Design review of a minibinder against a bacterial YlbF family regulator

The target is a bacterial regulator of the YlbF family, and the sequence used here may be a single domain of it.

Target sequence: MAGIFDMAKDLGNALARTDEYQNLKRASDAAEEDRDLVDLKNRIQSIEAELQASLQSGQEPSEELRSSYAKTAEELQAMPAFQRVIAAQTNFEKIMYKVNETVAKGIEEGAQSRIIIAS

The site is a largely helical surface where nonpolar and aromatic side chains lie among charged ones, many of them acidic. The binder is a 70-residue miniprotein with two helices.

Starting binder: SPPLPELLRIAAQIRRFQAIQQMRALQKEIRELEESGNPLSDDEAAGAREALKARKQEKLARLAEILSRQ

A model of the two together, with the target as the first chain:
């Protein structure tokens, strides 16, 4: 039975087989296993929590806190594992954009087929 | 510290990376919840099944929210 949800599952299976998805999966797995990257991620999450608490209290975050964020963010962004995830995500997003565009075209074509014949 | 526009650009890149990691973590949690619920077939476990369904629904809602921001 080829309903729209079965078709969507088949599309998902095909997407999983693309090089773009496999690269994203590998880069993401490697990032999760990179101890230094995980440590930096945890540190920036802690700094973000302090920034959030300061803003919720109505206080402007200190220069020291903002500088700590920028420095930690620069360290994280410089890691090859971080860069590989971002690049792989960008490439996979290009595929998803084309998929979404194709679906939109299919909807438009299907709507035109139903316009035939009204008296 | 960097000028504000540069800070916002840095923050956006960090949030993009975090969203990718959050989506992967949520997907793992949803799979684990689905696997945990499969052995529950006992009427005495009905409360546990409802709790697992609620946790799964919450995580699916969070995943949908992340996807809608992309």
């Amino acid at each position: 039975m080829a309903g729209i949800f079965d078709m969507a599952k088949d599309l998902g299976n095909a997407l999983a087989r693309t090089d773009e998805y496999q690269n994203l999966k590998r880069a993401s797995d490697a990032a999760e296993e990179d101890r230094d990257l995980v440590d930096l991620k945890n540190r920036i999450q802690s700094i973000e929590a302090e920034l959030q608490a300061s803003l919720q209290s109505g206080q402007e975050p200190s220069e020291e806190l903002r500088s700590s964020y920028a420095k930690t963010a620069e360290e994280l962004q410089a890691m090859p594992a971080f860069q590989r995830v971002i690049a792989a995500q960008t490439n996979f997003e290009k595929i998803m954009y084309k998929v979404n565009e194709t679906v939109a075209k299919g909807i438009e074509e299907g709507a035109q087929s139903r316009i035939i014949i009204a008296s | 510290s960097p000028p504000l526009p540069e800070l916002l650009r840095i923050a956006a890149q960090i949030r993009r990376f975090q969203a990718i990691q959050q989506m992967r973590a949520l997907q793992k949690e949803i799979r684990e919840l689905e696997e945990s619920g499969n052995p529950l077939s006992d009427d005495e476990a009905a409360g546990a099944r409802e709790a697992l369904k609620a946790r799964k629904q919450e995580k699916l809602a969070r995943l949908a929210e992340i996807l809608s921001r992309q």

Every structure and binding outcome below comes from a predictive model, and none is measured.

At the start, binder helix 1 makes most of the contacts. Its L7 and A11 rest on target Y69, while its I14 and F17 meet a nonpolar patch around target F82. Binder R16, R24 and K28 pair with target acids. Each mutant is built on the best design so far, called the template, and compared with it.

Mutant 1. With K28Y, predicted binding is about as strong as in the template. Binder K28, in helix 1, forms a salt bridge with target E32, whereas the tyrosine finds no lasting partner. Binder F17 adds a contact with target K41. The bridge appears dispensable, perhaps because binder R24 also pairs with E32. The template is unchanged.

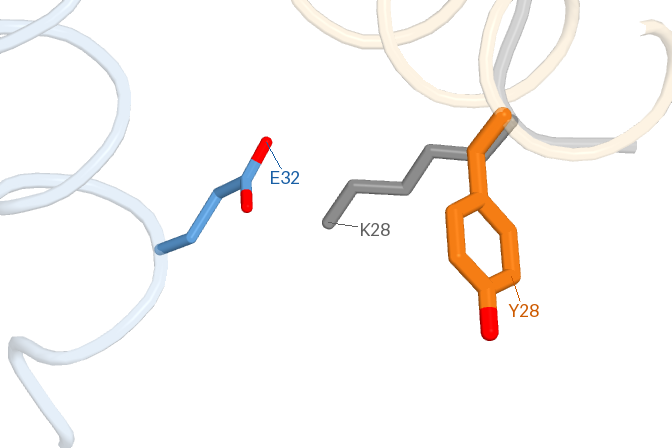
K28Y beside target E32, with the old side chain in gray, the new one in orange and the target in blue. In every panel, a dashed line is a polar contact in that particular model; the discussion ignores those that don't recur across predictions.

Mutant 2. The predicted outcome of L7I, A11W and Q21K, all in helix 1, is a loss of binding. In the template, L7 lies against target Y69 and A70, A11 against Y69, and Q21 only grazes target A31 and E32. The mutant cannot be placed on the target with confidence. A tryptophan may be too large for the alanine's space, but the three effects cannot be separated. The changes are dropped.

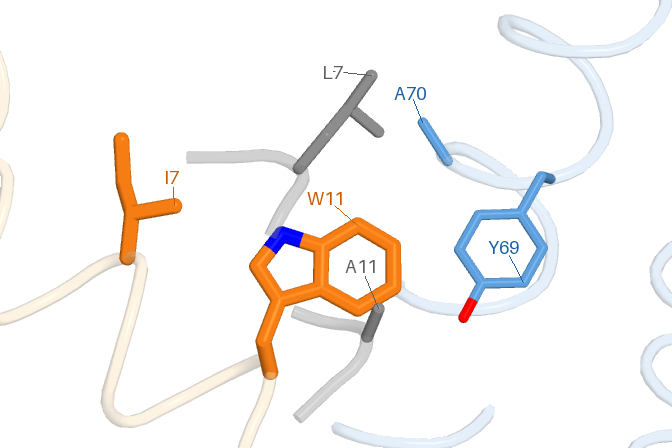
L7I and A11W near target Y69 and A70, with the mutant laid onto the earlier design's pose.

Mutant 3. Together, A19G and I20V are predicted to benefit binding. Position 19 in helix 1 has no stable contact with either residue. The smaller valine at 20 keeps the isoleucine's contacts with target V85 and Q89 and adds target L24. Binder Q27 gains a hydrogen bond to target Y21, while binder R24 loses its bridge to E32 and lies against the like-charged target K25. The helix may settle better with less bulk here, though neither change can be credited alone. This mutant becomes the template.

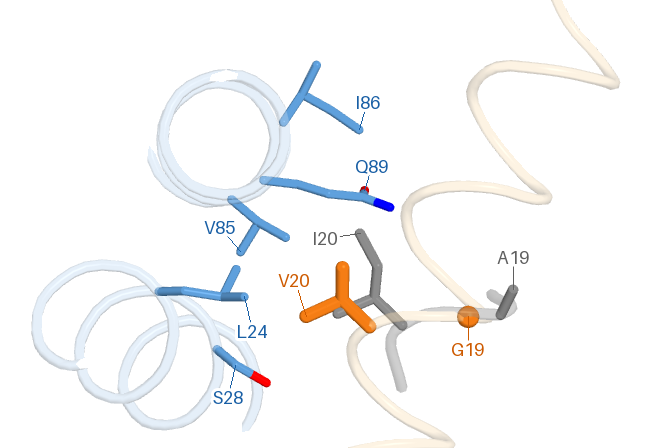
I20V and A19G with target L24, S28, V85, I86 and Q89.

Mutant 4. With I10M, R16D and Q27G in helix 1, modelled binding is far weaker than in the template. Beforehand, I10 brushes target Y69, A73 and Q77, R16 bonds to target T90 and E93, and Q27 bonds to target Y21. No reliable arrangement emerges afterward. Aspartate could be repelled by E93, and glycine could loosen the helix, but neither is tested alone. The template stays.

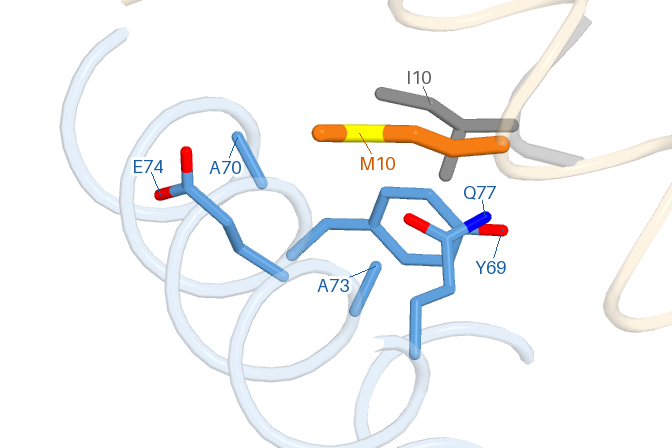
I10M with target Y69, A70, A73, E74 and Q77.

Mutant 5. The computed outcome of Q27D is a loss of binding. The glutamine's hydrogen bond to target Y21 disappears, and the shorter aspartate hardly reaches the ring. That missing bond may explain the loss in this template. The change is not kept.

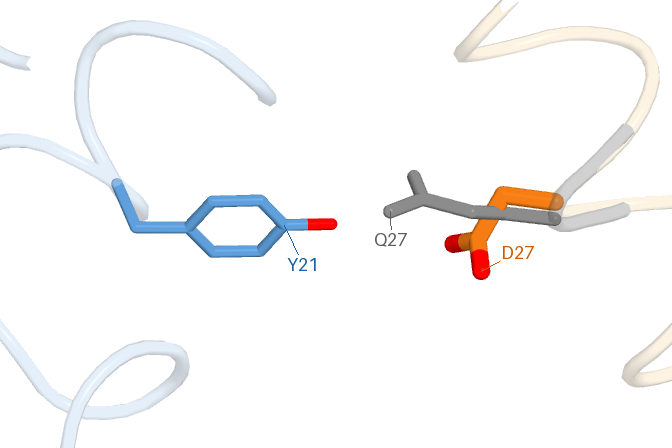
Q27D beside target Y21.

Mutant 6. Applied to this binder, L33A is predicted to help binding. Neither leucine nor alanine at this helix 1 position holds a contact with the target. The differences lie near the binder's N-terminus: P2, L7 and I10 gain packing on target E74, A70 and A73 respectively, while S1 lets go of target E63 and S67. The effect is presumably indirect, and the contacts do not show how it arises. L33A joins the template.

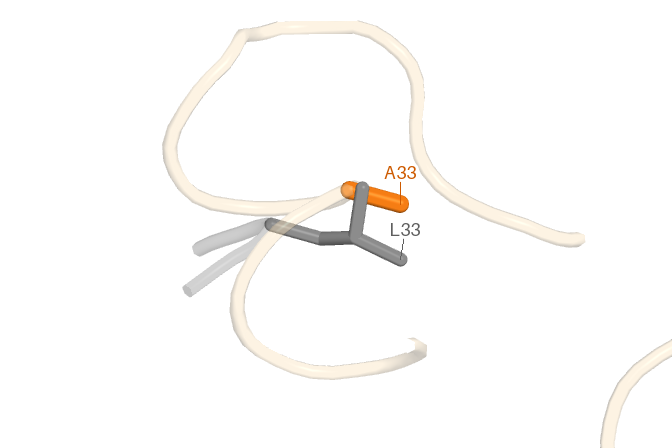
L33A, with no target residue close enough to be drawn.

Mutant 7. With F17S, R24L and K28S in helix 1, predicted binding is far weaker than in the template, and the model finds no convincing complex. In the template, F17 nestles among target A31, L37, K41, F82 and V85. R24 touches target S28 and bridges to D29 and, once again, E32, while K28 has no regular partner. Serine cannot fill the ring's space and leucine cannot form salt bridges, so either or both could account for the loss. The changes are discarded.

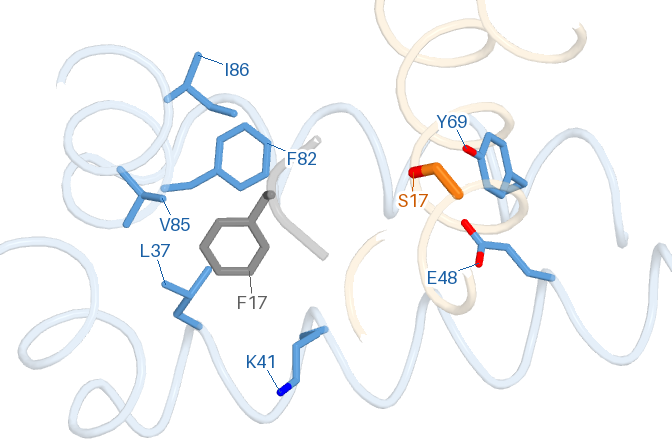
F17S among target L37, K41, F82 and V85, with the mutant laid onto the earlier design's pose.

Mutant 8. The expected outcome of Q21Y with R24N is a loss of binding. Binder Q21 only skims the target, whereas the tyrosine packs against target S28 and E32 and hydrogen bonds to the S28 backbone. The short, neutral asparagine at 24 gives up the bridges to target D29 and E32 and scarcely meets S28. The new aromatic contacts seem not to repay the lost charge pairs, though the tyrosine may have a cost of its own. The template stays.

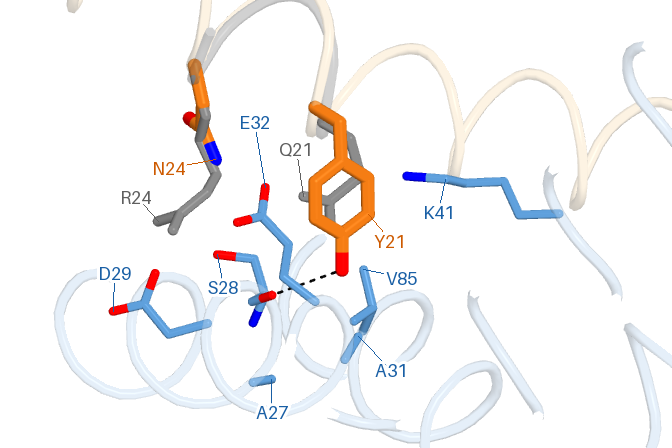
Q21Y and R24N with target S28, D29, A31 and E32.

Mutant 9. A46F is predicted to be beneficial for binding. The position is in helix 2, and neither side chain has a sustained target contact. Further along that helix, binder K59 gains a salt bridge to target E48. The ring may alter how the binder's helices sit, but the contacts leave the cause open. A46F is carried forward.

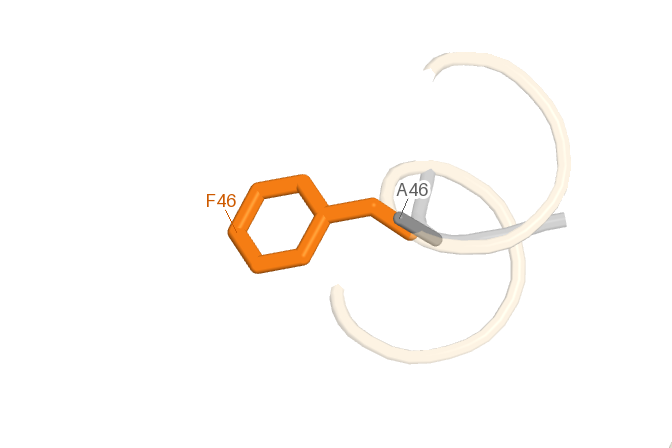
A46F, with no target residue near enough to be shown.

Mutant 10. With A11K and R16E in helix 1, computed binding is far weaker than in the template. Binder A11 is only lightly in touch with target Y69, and the lysine instead pairs with target E48, which loses its bridge to binder K59. The glutamate at 16 gives up the bonds to target T90 and E93, packs on target I86 and brings a negative charge close to E93. Binder Q13 and Q18 gain hydrogen bonds to target Q83 and E48, respectively. Repulsion at E93 is a plausible cause, as is the longer side chain at 11. Neither change is kept.

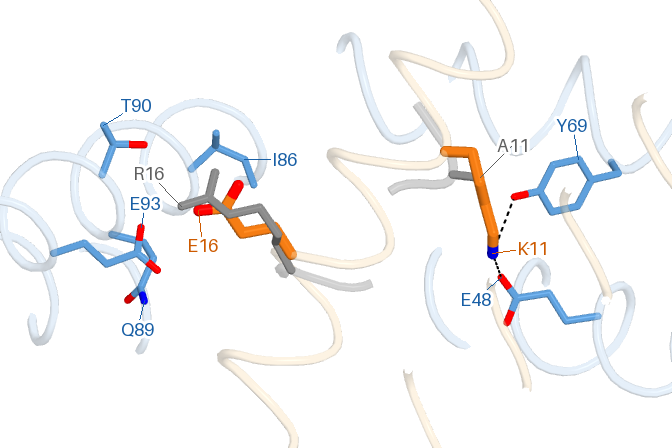
R16E and A11K with target E48, Y69, I86, T90 and E93.

Mutant 11. The predicted outcome of Q22E, Q27D and I66A is a gain in binding. Positions 22 and 27 in helix 1 have no persistent target contacts before or after. Binder Q27 has already lost its bond to target Y21, which may be why aspartate is tolerated here, unlike in mutant 5. In helix 2, A66 keeps the isoleucine's packing on target L51 and L55 and its backbone hydrogen bond to target R66. Binder A11 now packs on target Y69 and binder Q18 bonds to target E48, while binder R15 and K59 lose their bridges to that acid. A smaller residue at 66 may allow a closer fit, but the gain belongs to the set. All three enter the template.

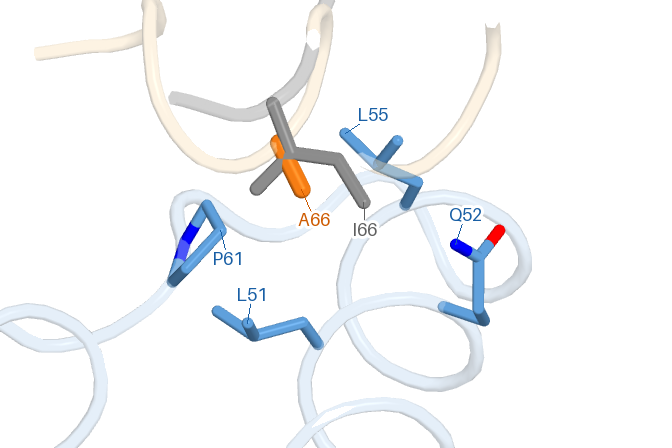
I66A with target L51, Q52, L55 and P61.

Mutant 12. Applied to this binder, L67V is predicted to be strongly detrimental to binding. Both residues pack on target Y69 from helix 2, so the contacts do not explain the size of the loss. Valine is shorter and less suited to a helix, and may cover the ring less well. The template keeps its leucine.

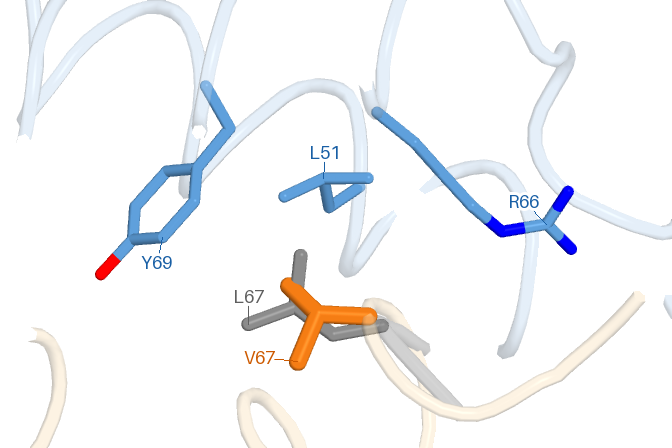
L67V with target L51, R66 and Y69.

Mutant 13. With Q13L, R16Q and Q18R in helix 1, modelled binding is about as strong as in the template. Leucine at 13 keeps the contact with target F82 but loses a hydrogen bond to target Q77. Glutamine at 16 trades the bonds to target T90 and E93 for packing on I86 and Q89. Arginine at 18 replaces a hydrogen bond to target E48 with a salt bridge and lies along target K41 and Q45. Gains and losses may cancel, and in this combination the bridge to E93 is not essential. The template is unchanged.

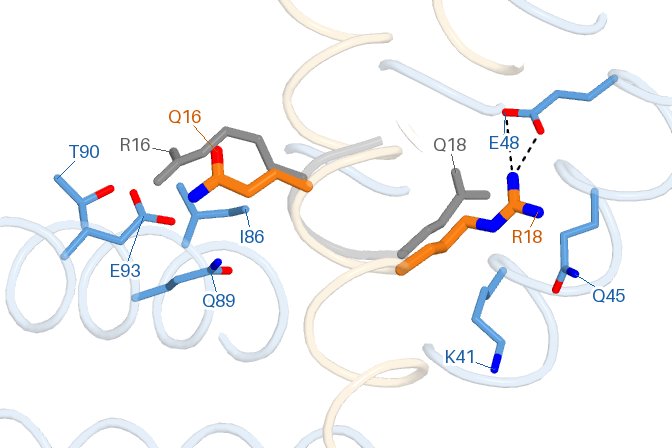
R16Q and Q18R with target K41, Q45, E48, I86, Q89, T90 and E93.

Mutant 14. The computed outcome of L7K is a loss of binding. The leucine in helix 1 covers target Y69 and A70, while the lysine leaves Y69 and only brushes A70. Binder R15 regains its bridge to target E48, evidently without making up the difference. This spot appears to prefer nonpolar packing to a charge, and L7 stays.

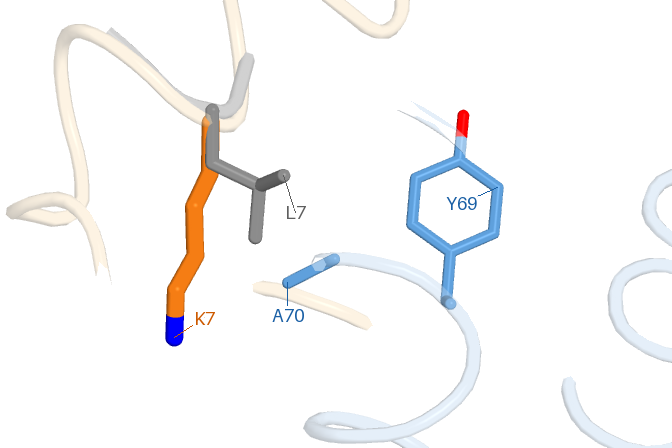
L7K beside target Y69 and A70.

Mutant 15. R69K is predicted to be neutral for binding. In the binder's C-terminal tail, the arginine packs and forms a salt bridge with target E60. The lysine rests on target L55 instead and keeps the backbone hydrogen bond to target R66. Binder Q70 takes up contact with E60, and binder Q13 with target I86. The tail seems able to exchange partners at little cost. The template stays.

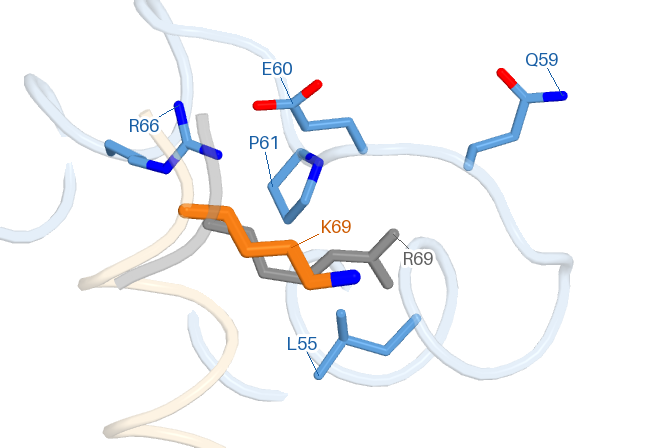
R69K with target L55, Q59, E60, P61 and R66.

Mutant 16. With A11E and A66L, predicted binding is far weaker than in the template. The binder adopts a different pose, in which position 11 leaves target Y69 for F82 and I86. Position 66 loses its packing on target L51 and L55 and its backbone bond to target R66. Either larger side chain could disrupt the original fit, although position 66 does accommodate isoleucine in earlier templates. The changes are dropped.

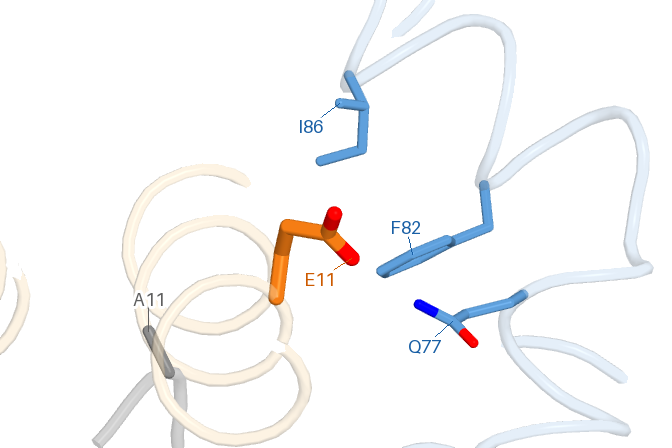
A11E with target Q77, F82 and I86, with the old binder laid onto the new pose.

The best design overall is mutant 11, which carries A19G, I20V, Q22E, Q27D, L33A, A46F and I66A. It is predicted to bind far better than the starting binder, and its interface is modelled with confidence.

Final binder: SPPLPELLRIAAQIRRFQGVQEMRALDKEIREAEESGNPLSDDEAFGAREALKARKQEKLARLAEALSRQ

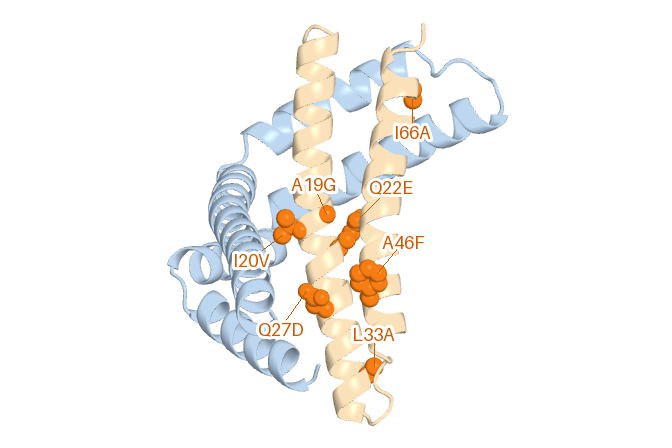
The whole final complex, with the target in pale blue, the binder in pale orange and side chains that differ from the start as orange spheres.

The predictions favor a nonpolar face on binder helix 1. I14 sits against target I44, A73, L76 and F82, the F17 ring against L37, F82 and V85, and V20 against V85 and Q89. Around target Y69, they favor leucine at binder positions 7 and 67, where lysine and valine respectively each weaken predicted binding on their own. Alanine looks safest at 11, since every larger replacement is part of a losing mutant, though none is tested alone. Helix 2 also contributes L63 against target E48 and Y69, and a small A66 against target L51 and L55.

Among the polar contacts, the predictions favor arginine at binder position 24, facing target D29 and E32, and glutamine or arginine at 18, facing target E48. At 16, near target E93, arginine or glutamine is accommodated and acids are best avoided. These preferences rest on combined changes. The salt bridges from binder positions 28 and 69 appear optional, while A33 and F46 improve predicted binding with no steady target contact of their own.